The binder covered a compact patch on a biotin/lipoyl-binding carrier protein from Pseudomonadota. At its centre, a lysine sat between two methionines where a loop ran into a strand, with more hydrophobic side chains along that strand and acidic residues on neighbouring loops. The binder was an antibody Fv, numbered here sequentially along each chain.

Target: MVKIDVKTEITGNVWKIEKAVGDTVGEDDTILILESMKMEIPVMAPEEGTIVEILVAEGDTVTEGTVVARIEV

Starting design: VH: QVQLQESGAEVMKPGASVKISCKATGYTFTDYLIEWMKQRPGGGLEYIGEIDPENGETYYNEKFKGKATFTADTSSNTAYMQLSSLTSEDSAVYYCARLLRDDEYWGQGTTLTVSS VL: DIELTQSPATLSVTPGDSVSLSCRASQSNAENQHWYQQKSHEPPRLLIKYATELDSGIPSRFSGSGSGTDFTLSINSVETEDFGMYFCGQRKGLLLTFGGGTKLEIK

Predicted starting complex, target first:
């Protein structure tokens, strides 16, 4: 069993968390949405797996490269 | 009706700087981003980046960092793009646009020619 | 970074033909992919947003399909007004990337 970090690619505010710990996801499923520069930017699963951690809350500010979730594959 | 009006064509020498304007009418200027694109001869389109006129925040395509600088003047509803250290590689048509969310609107384009 | 490869570079067709234009992305991006038309001396015009949604006022002979990395613009029965350049675009994060374009020209 391998845990994979889900990282942000930009700085932004966590606008909405779409998934919960225990949810299964496929590649490119949206886990949470950031807001940056009036845009809604999905943070997506890099591959199929099960979410084992959500490390942020709605309203948090995150910087580029922040681990926001972990998936077990 | 939404309109983006760009400044007129420019002919510049290598090493100079130029500032292209994009005047917005028909909507609340601070509610939407202004995005900038480059189109070289041969038709290729490149995204340069964007500015939020509400707070002055900018985002630049890495390729254009140090080349392009965006500003916005909310008193005149005008966005600006400055291009520095011009070379022949900068010769292109430059568009401002209001993309995303609602209908898209593009300026008419500003032709920049850089020649010795 | 996403790279978009459009093919073919040029399509020569007769009005009434049906055509398909291809756009291949180097990375999957949840259908944040769009199609633009550009006629001579005009700015680009949005045709299809989010891979499949026809923009307001675009004729129904245009359609978009595909997902993941492979996207297609279809024009059913090309009309003379359709000749010009077609670009695909894709946004990932804040960055917008364009394909190299396909020229649709009269045979």
């Amino acid at each position: 069993m391998v845990k994979i970090d889900v990282k942000t690619e930009i700085t932004g505010n966590v606008w909405k968390i779409e998934k919960a710990v225990g949810d299964t996801v496929g590649e490119d499923d949206t886990i949470l949405i950031l807001e940056s520069m009036k845009m809604e930017i999905p943070v997506m699963a890099p591959e199929e797996g099960t979410i084992v951690e959500i490390l942020v809350a709605e309203g948090d500010t995150v910087t580029e490269g922040t681990v926001v979730a972990r998936i077990e594959v | 009706q939404v309109q983006l009006q760009e400044s007129g064509a420019e002919v510049m020498k290598p090493g100079a700087s130029v500032k292209i304007s994009c005047k917005a009418t028909g909507y609340t200027f601070t509610d939407y981003l202004i995005e900038w694109m480059k189109q070289r001869p041969g038709g290729g389109l490149e995204y340069i980046g964007e500015i939020d006129p509400e707070n002055g925040e900018t985002y630049y395509n890495e390729k254009f960092k140090g080349k392009a600088t965006f500003t916005a003047d909310t008193s005149s509803n005008t966005a600006y793009m400055q291009l520095s250290s011009l070379t022949s590689e900068d010769s292109a048509v430059y568009y401002c646009a209001r993309l995303l969310r609602d209908d898209e609107y593009w300026g008419q384009g500003t032709t920049l020619t850089v020649s010795s | 970074d996403i790279e978009l490869t459009q093919s073919p570079a040029t399509l020569s067709v007769t009005p009434g033909d049906s055509v398909s234009l291809s756009c291949r992305a180097s990375q999957s991006n949840a259908e944040n992919q769009h199609w633009y038309q550009q006629k001579s001396h005009e700015p680009p015009r949005l045709l299809i947003k989010y891979a499949t949604e026809l923009d307001s006022g675009i004729p129904s002979r245009f359609s978009g399909s595909g997902s993941g990395t492979d996207f297609t613009l279809s024009i059913n029965s090309v009309e003379t007004e359709d000749f010009g350049m077609y670009f695909c675009g894709q946004r990932k994060g804040l960055l917008l990337t364009f394909g190299g374009g396909t020229k649709l020209e009269i045979k």

All structures and binding outcomes here were computed, and none was measured in an experiment.

At the start, heavy-chain D52 and E54 formed salt bridges with target K38. Heavy-chain L33 lay against target M37, K38 and M39, and light-chain L94 against target S36, M37, M39 and I41. Each candidate was made from the working design, the best so far, and compared with it.

Heavy-chain D31E with T58V left predicted binding about the same. Position 31 in CDR-H1 only grazed target K38 with either acid, and position 58 in CDR-H2 stayed at the fringe of target M37. Heavy-chain R101 lost its hydrogen bond to the target K38 backbone. Neither mutation was kept.

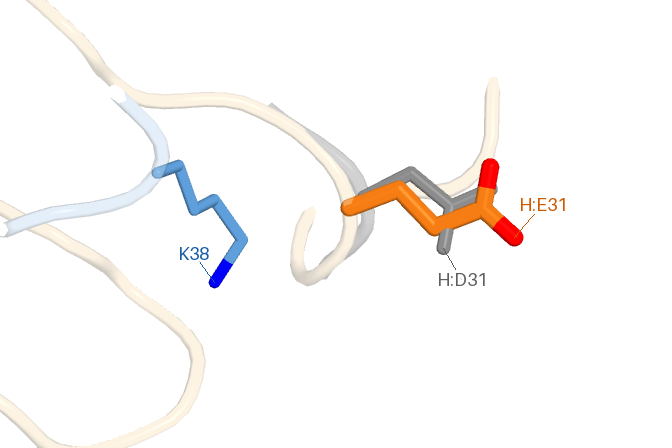
Heavy-chain D31E beside target K38, with the old side chain in gray, the new one in orange and the target in blue. The close-ups each come from a single predicted structure, whose polar contacts are dashed; the discussion ignores those that don't recur across predictions.

With heavy-chain E35I and T58V, the modelled interaction got weaker. E35 in CDR-H1 had only brushed target M39, and the candidate could not be placed reliably on the target. Since T58V had just been tolerated in another pair, suspicion fell on E35I, though it was not tested alone.

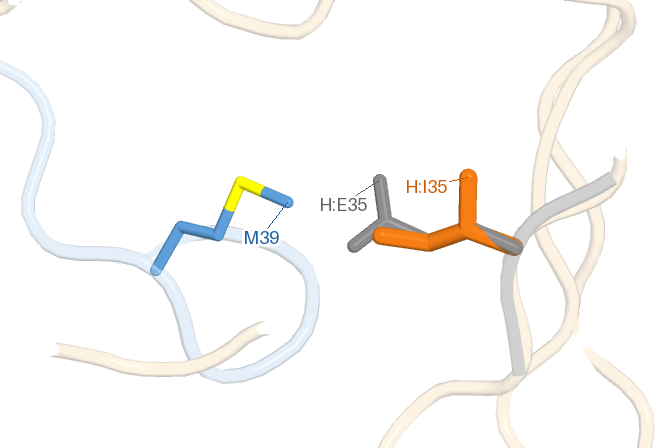
Heavy-chain E35I near target M39, laid onto the earlier design's pose.

The candidate carrying heavy-chain D31N and Y59F was predicted to bind worse. It gave up a charge near target K38 and a hydroxyl in CDR-H2 near target M37. Both original contacts were faint and the new pose was uncertain, leaving the cause unclear.

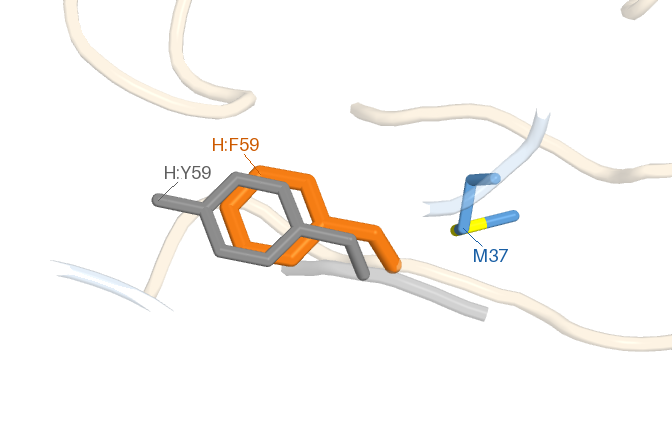
Heavy-chain Y59F next to target M37.

Heavy-chain E57F, on its own, had a negative predicted effect. The CDR-H2 glutamate had lain at the edge of target M37. An aromatic ring can pair well with methionine, but here no dependable binding pose emerged.

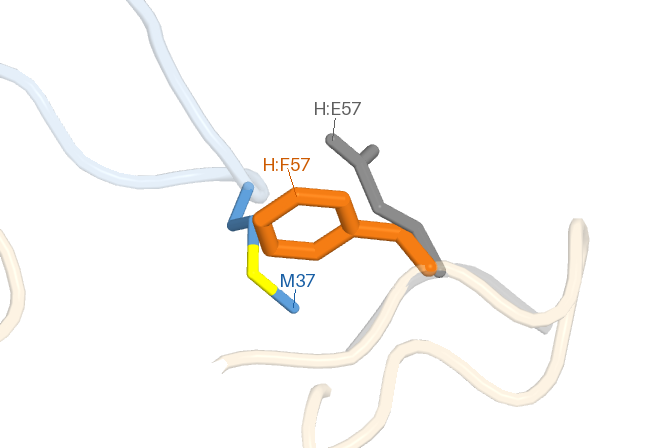
Heavy-chain E57F near target M37, superimposed on the earlier design's pose.

Heavy-chain Y32R and L33F together made the antibody far less likely to bind, by the model, and left it without a convincing pose. In CDR-H1, Y32 had skimmed target K38, while L33 fitted against target M37, K38 and M39. Arginine may have repelled the lysine, or phenylalanine may have crowded this central site.

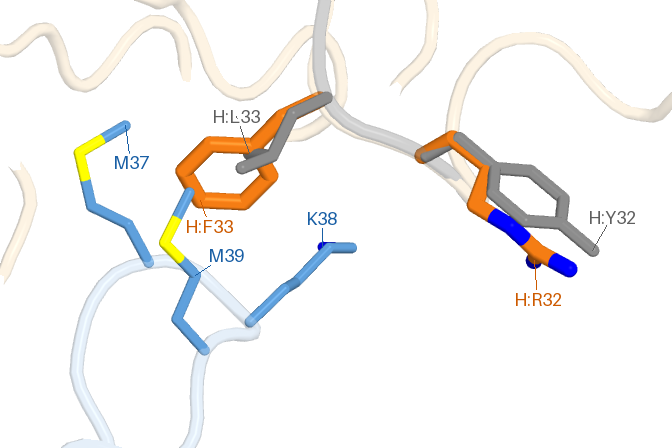
Heavy-chain L33F and Y32R with target M37, K38 and M39, laid onto the earlier design's pose.

Combining heavy-chain E57F with Y59K was predicted to diminish binding. Both positions had bordered target M37, and the complex again could not be modelled with confidence. The added lysine did not rescue the phenylalanine.

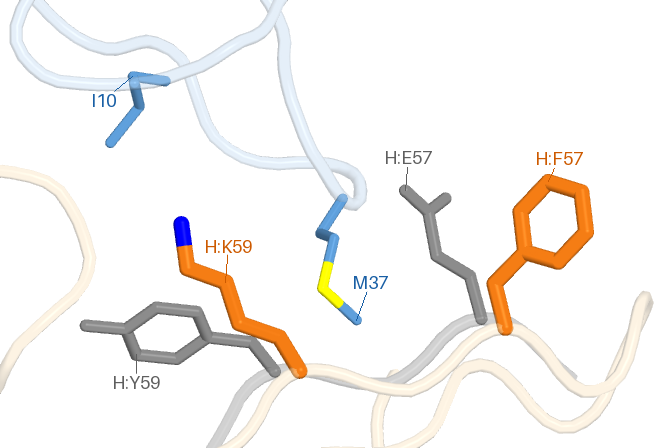
Heavy-chain E57F and Y59K with target I10 and M37, overlaid on the earlier design's pose.

Heavy-chain Y32Q with light-chain R91M made no real difference to predicted binding. Methionine in CDR-L3 rested on target M39 as arginine had, suggesting that this contact needed no charge. The glutamine made no lasting contact. Light-chain K92 gained packing on target E9, but heavy-chain L100 left target M39 and heavy-chain R101 lost its backbone hydrogen bond. The pair was dropped.

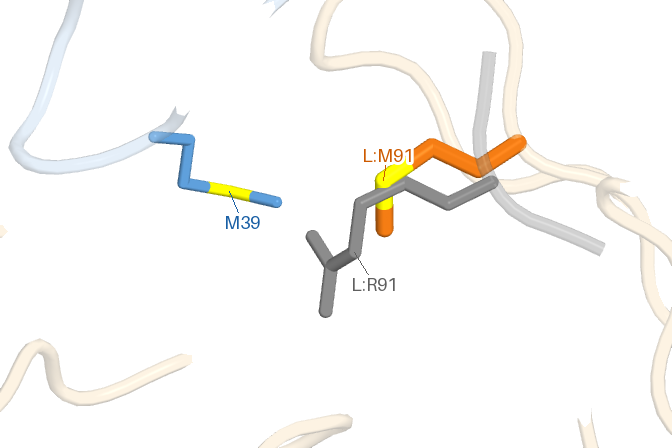
Light-chain R91M against target M39.

Heavy-chain E57G weakened the modelled interaction, and no trustworthy pose was found. Both a large ring and the absence of a side chain had now fared worse than glutamate. Its slight contact with target M37 did not explain this, though it may have supported the loop's shape or the negative charge around target K38.

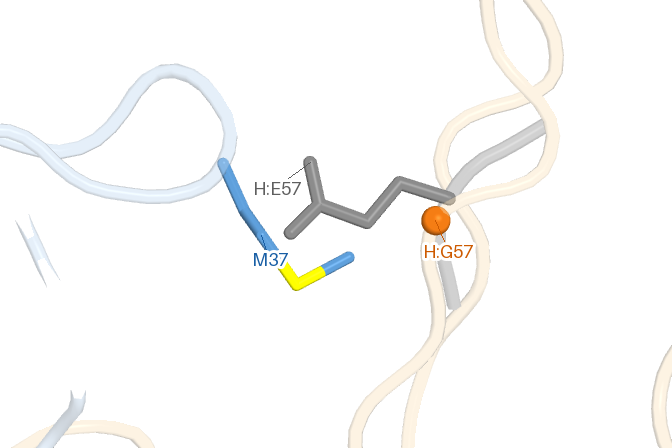
Heavy-chain E57G close to target M37.

For heavy-chain L33G with light-chain L94I, the predicted effect was neutral. Glycine gave up the leucine's packing, while isoleucine held target M37, M39 and I41 but not S36. Heavy-chain L100 and R101 lost their contacts. Heavy-chain E50, D52 and E54, however, gained packing on target M39, M37 and K38 respectively, perhaps offsetting the losses. The working design stayed as it was.

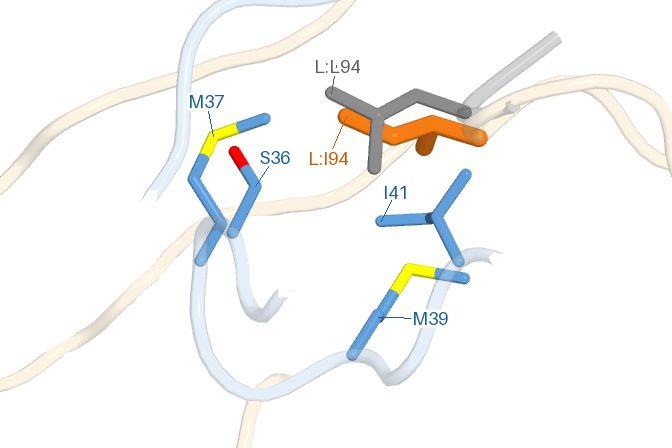
Light-chain L94I among target S36, M37, M39 and I41.

Heavy-chain L33I with light-chain S28G was predicted to boost binding. Isoleucine packed against target M37 and K38 but no longer M39. In CDR-L1, glycine gave up serine's hydrogen bond to target D28 and only skirted D28 and M44. Heavy-chain R101 also lost its backbone hydrogen bond. These losses did not account for the gain, and neither mutation could be credited alone. Both entered the working design.

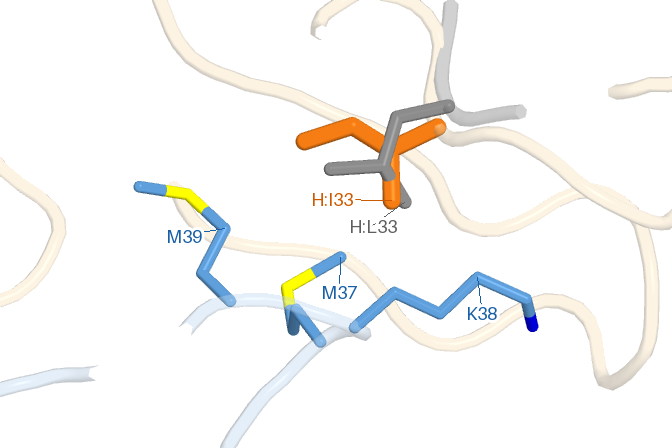
Heavy-chain L33I with target M37, K38 and M39.

With heavy-chain T58V and light-chain L94V, the modelled interaction became much weaker and the pose unreliable. The CDR-L3 leucine had spanned target M37, M39 and I41. Valine is a carbon shorter than both leucine and the previously tolerated isoleucine, so it may have fallen short of that hydrophobic surface. A contribution from T58V, near target M37, could not be excluded.

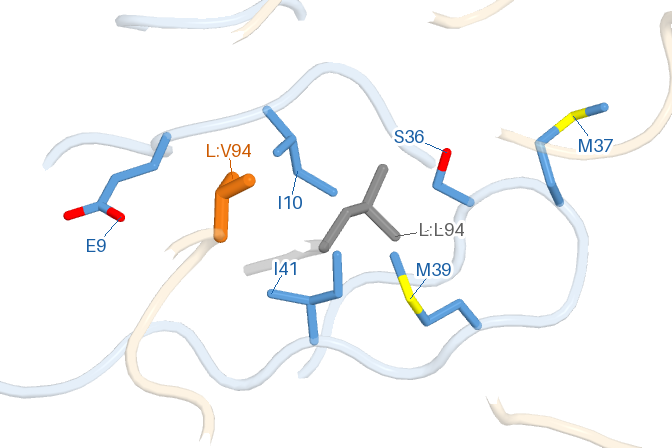
Light-chain L94V with target E9, I10, S36, M37, M39 and I41, laid onto the earlier design's pose.

Light-chain N32Q left the antibody about as likely to bind, by the model. Asparagine in CDR-L1 had made no steady contact, and the longer glutamine only just reached target P42. It was not carried forward.

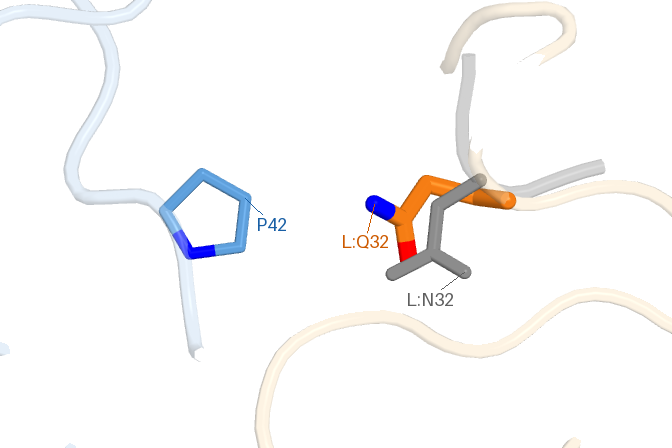
Light-chain N32Q near target P42.

The predicted effect of heavy-chain E50P with light-chain K92H was positive. In CDR-H2, glutamate had packed on target M37, whereas proline met both M37 and M39, and its nonpolar ring plausibly suited the methionines better than a charge. In CDR-L3, histidine replaced the salt bridge to target E9 with a hydrogen bond. Light-chain L94 regained target S36, while heavy-chain I33 lost target M37. Both mutations were kept, their separate shares unknown.

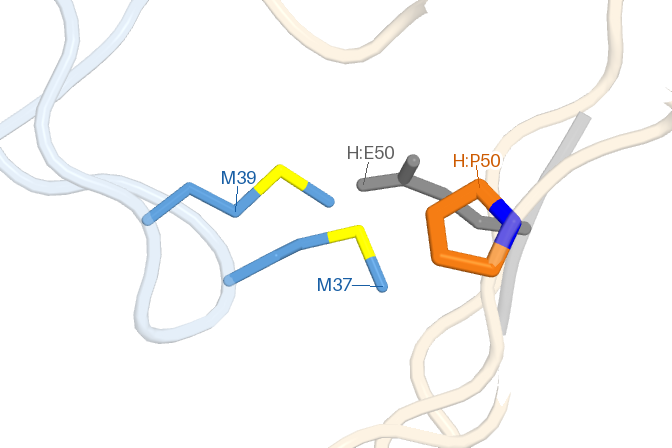
Heavy-chain E50P against target M37 and M39.

The candidate with heavy-chain R101K alone was predicted to bind better and became the working design. Neither arginine nor lysine held a steady contact from this CDR-H3 position, so the interface offered no direct explanation.

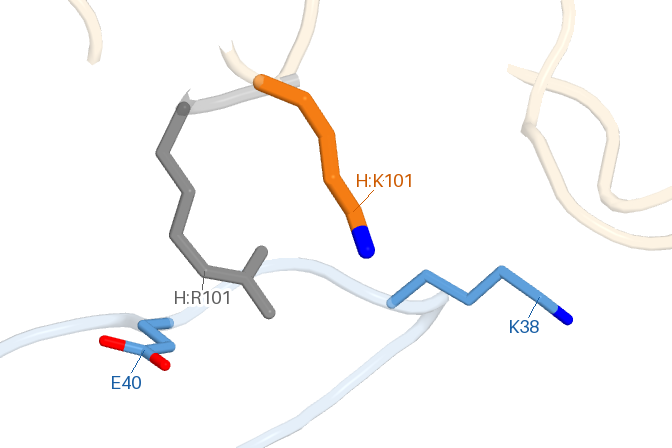
Heavy-chain R101K near target K38 and E40.

Reverting with heavy-chain K101R while adding light-chain G93L left the modelled interaction essentially unchanged. Arginine now packed on target E40 and formed a salt bridge with it. Where the CDR-L3 glycine had grazed target M39 and I41, leucine lay against target E9 and I10, but light-chain H92 lost its hydrogen bond to E9. The new contacts brought no net gain, and the pair was set aside.

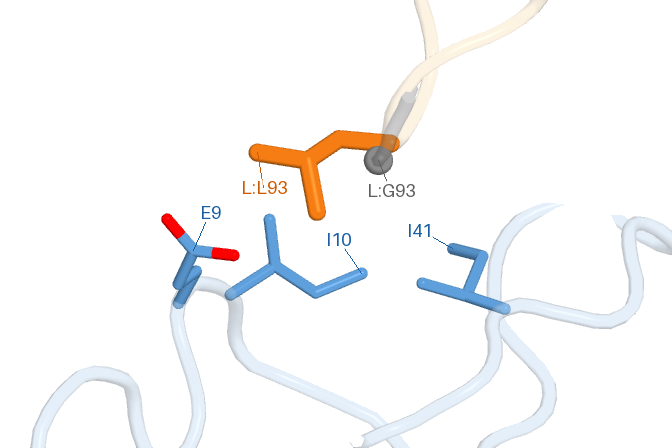
Light-chain G93L with target E9, I10 and I41.

The best design carried heavy-chain L33I, E50P and R101K with light-chain S28G and K92H. It was predicted to bind far better than the start, with moderate confidence in the modelled interface.

Final design: VH: QVQLQESGAEVMKPGASVKISCKATGYTFTDYIIEWMKQRPGGGLEYIGPIDPENGETYYNEKFKGKATFTADTSSNTAYMQLSSLTSEDSAVYYCARLLKDDEYWGQGTTLTVSS VL: DIELTQSPATLSVTPGDSVSLSCRASQGNAENQHWYQQKSHEPPRLLIKYATELDSGIPSRFSGSGSGTDFTLSINSVETEDFGMYFCGQRHGLLLTFGGGTKLEIK

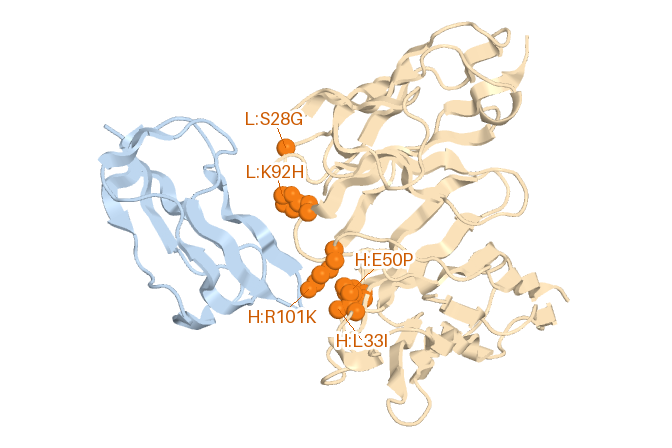
The final complex, with the target in pale blue, the binder in pale orange and side chains that differ from the start as orange spheres.

For this target, the predictions favored nonpolar side chains around its methionines and acids beside its lysine. Heavy-chain I33, P50 and L100 packed on target M39, with P50 also reaching M37, and light-chain L94 covered target S36, M37, M39 and I41. Heavy-chain D52 and E54, never varied, kept their salt bridges to target K38. At the rim, light-chain H92 supplied a polar partner for target E9, heavy-chain position 57 did best as glutamate against target M37, and heavy-chain position 101 did better as lysine when changed alone.

The predictions argued against phenylalanine or glycine at heavy-chain position 57. Less certainly, since these mutations came in pairs, they disfavored arginine and phenylalanine at heavy-chain positions 32 and 33, isoleucine at heavy-chain position 35, and shortening light-chain L94 to valine. They also warned against heavy-chain D31N with Y59F, and gave no reason to pursue extra peripheral contacts for their own sake.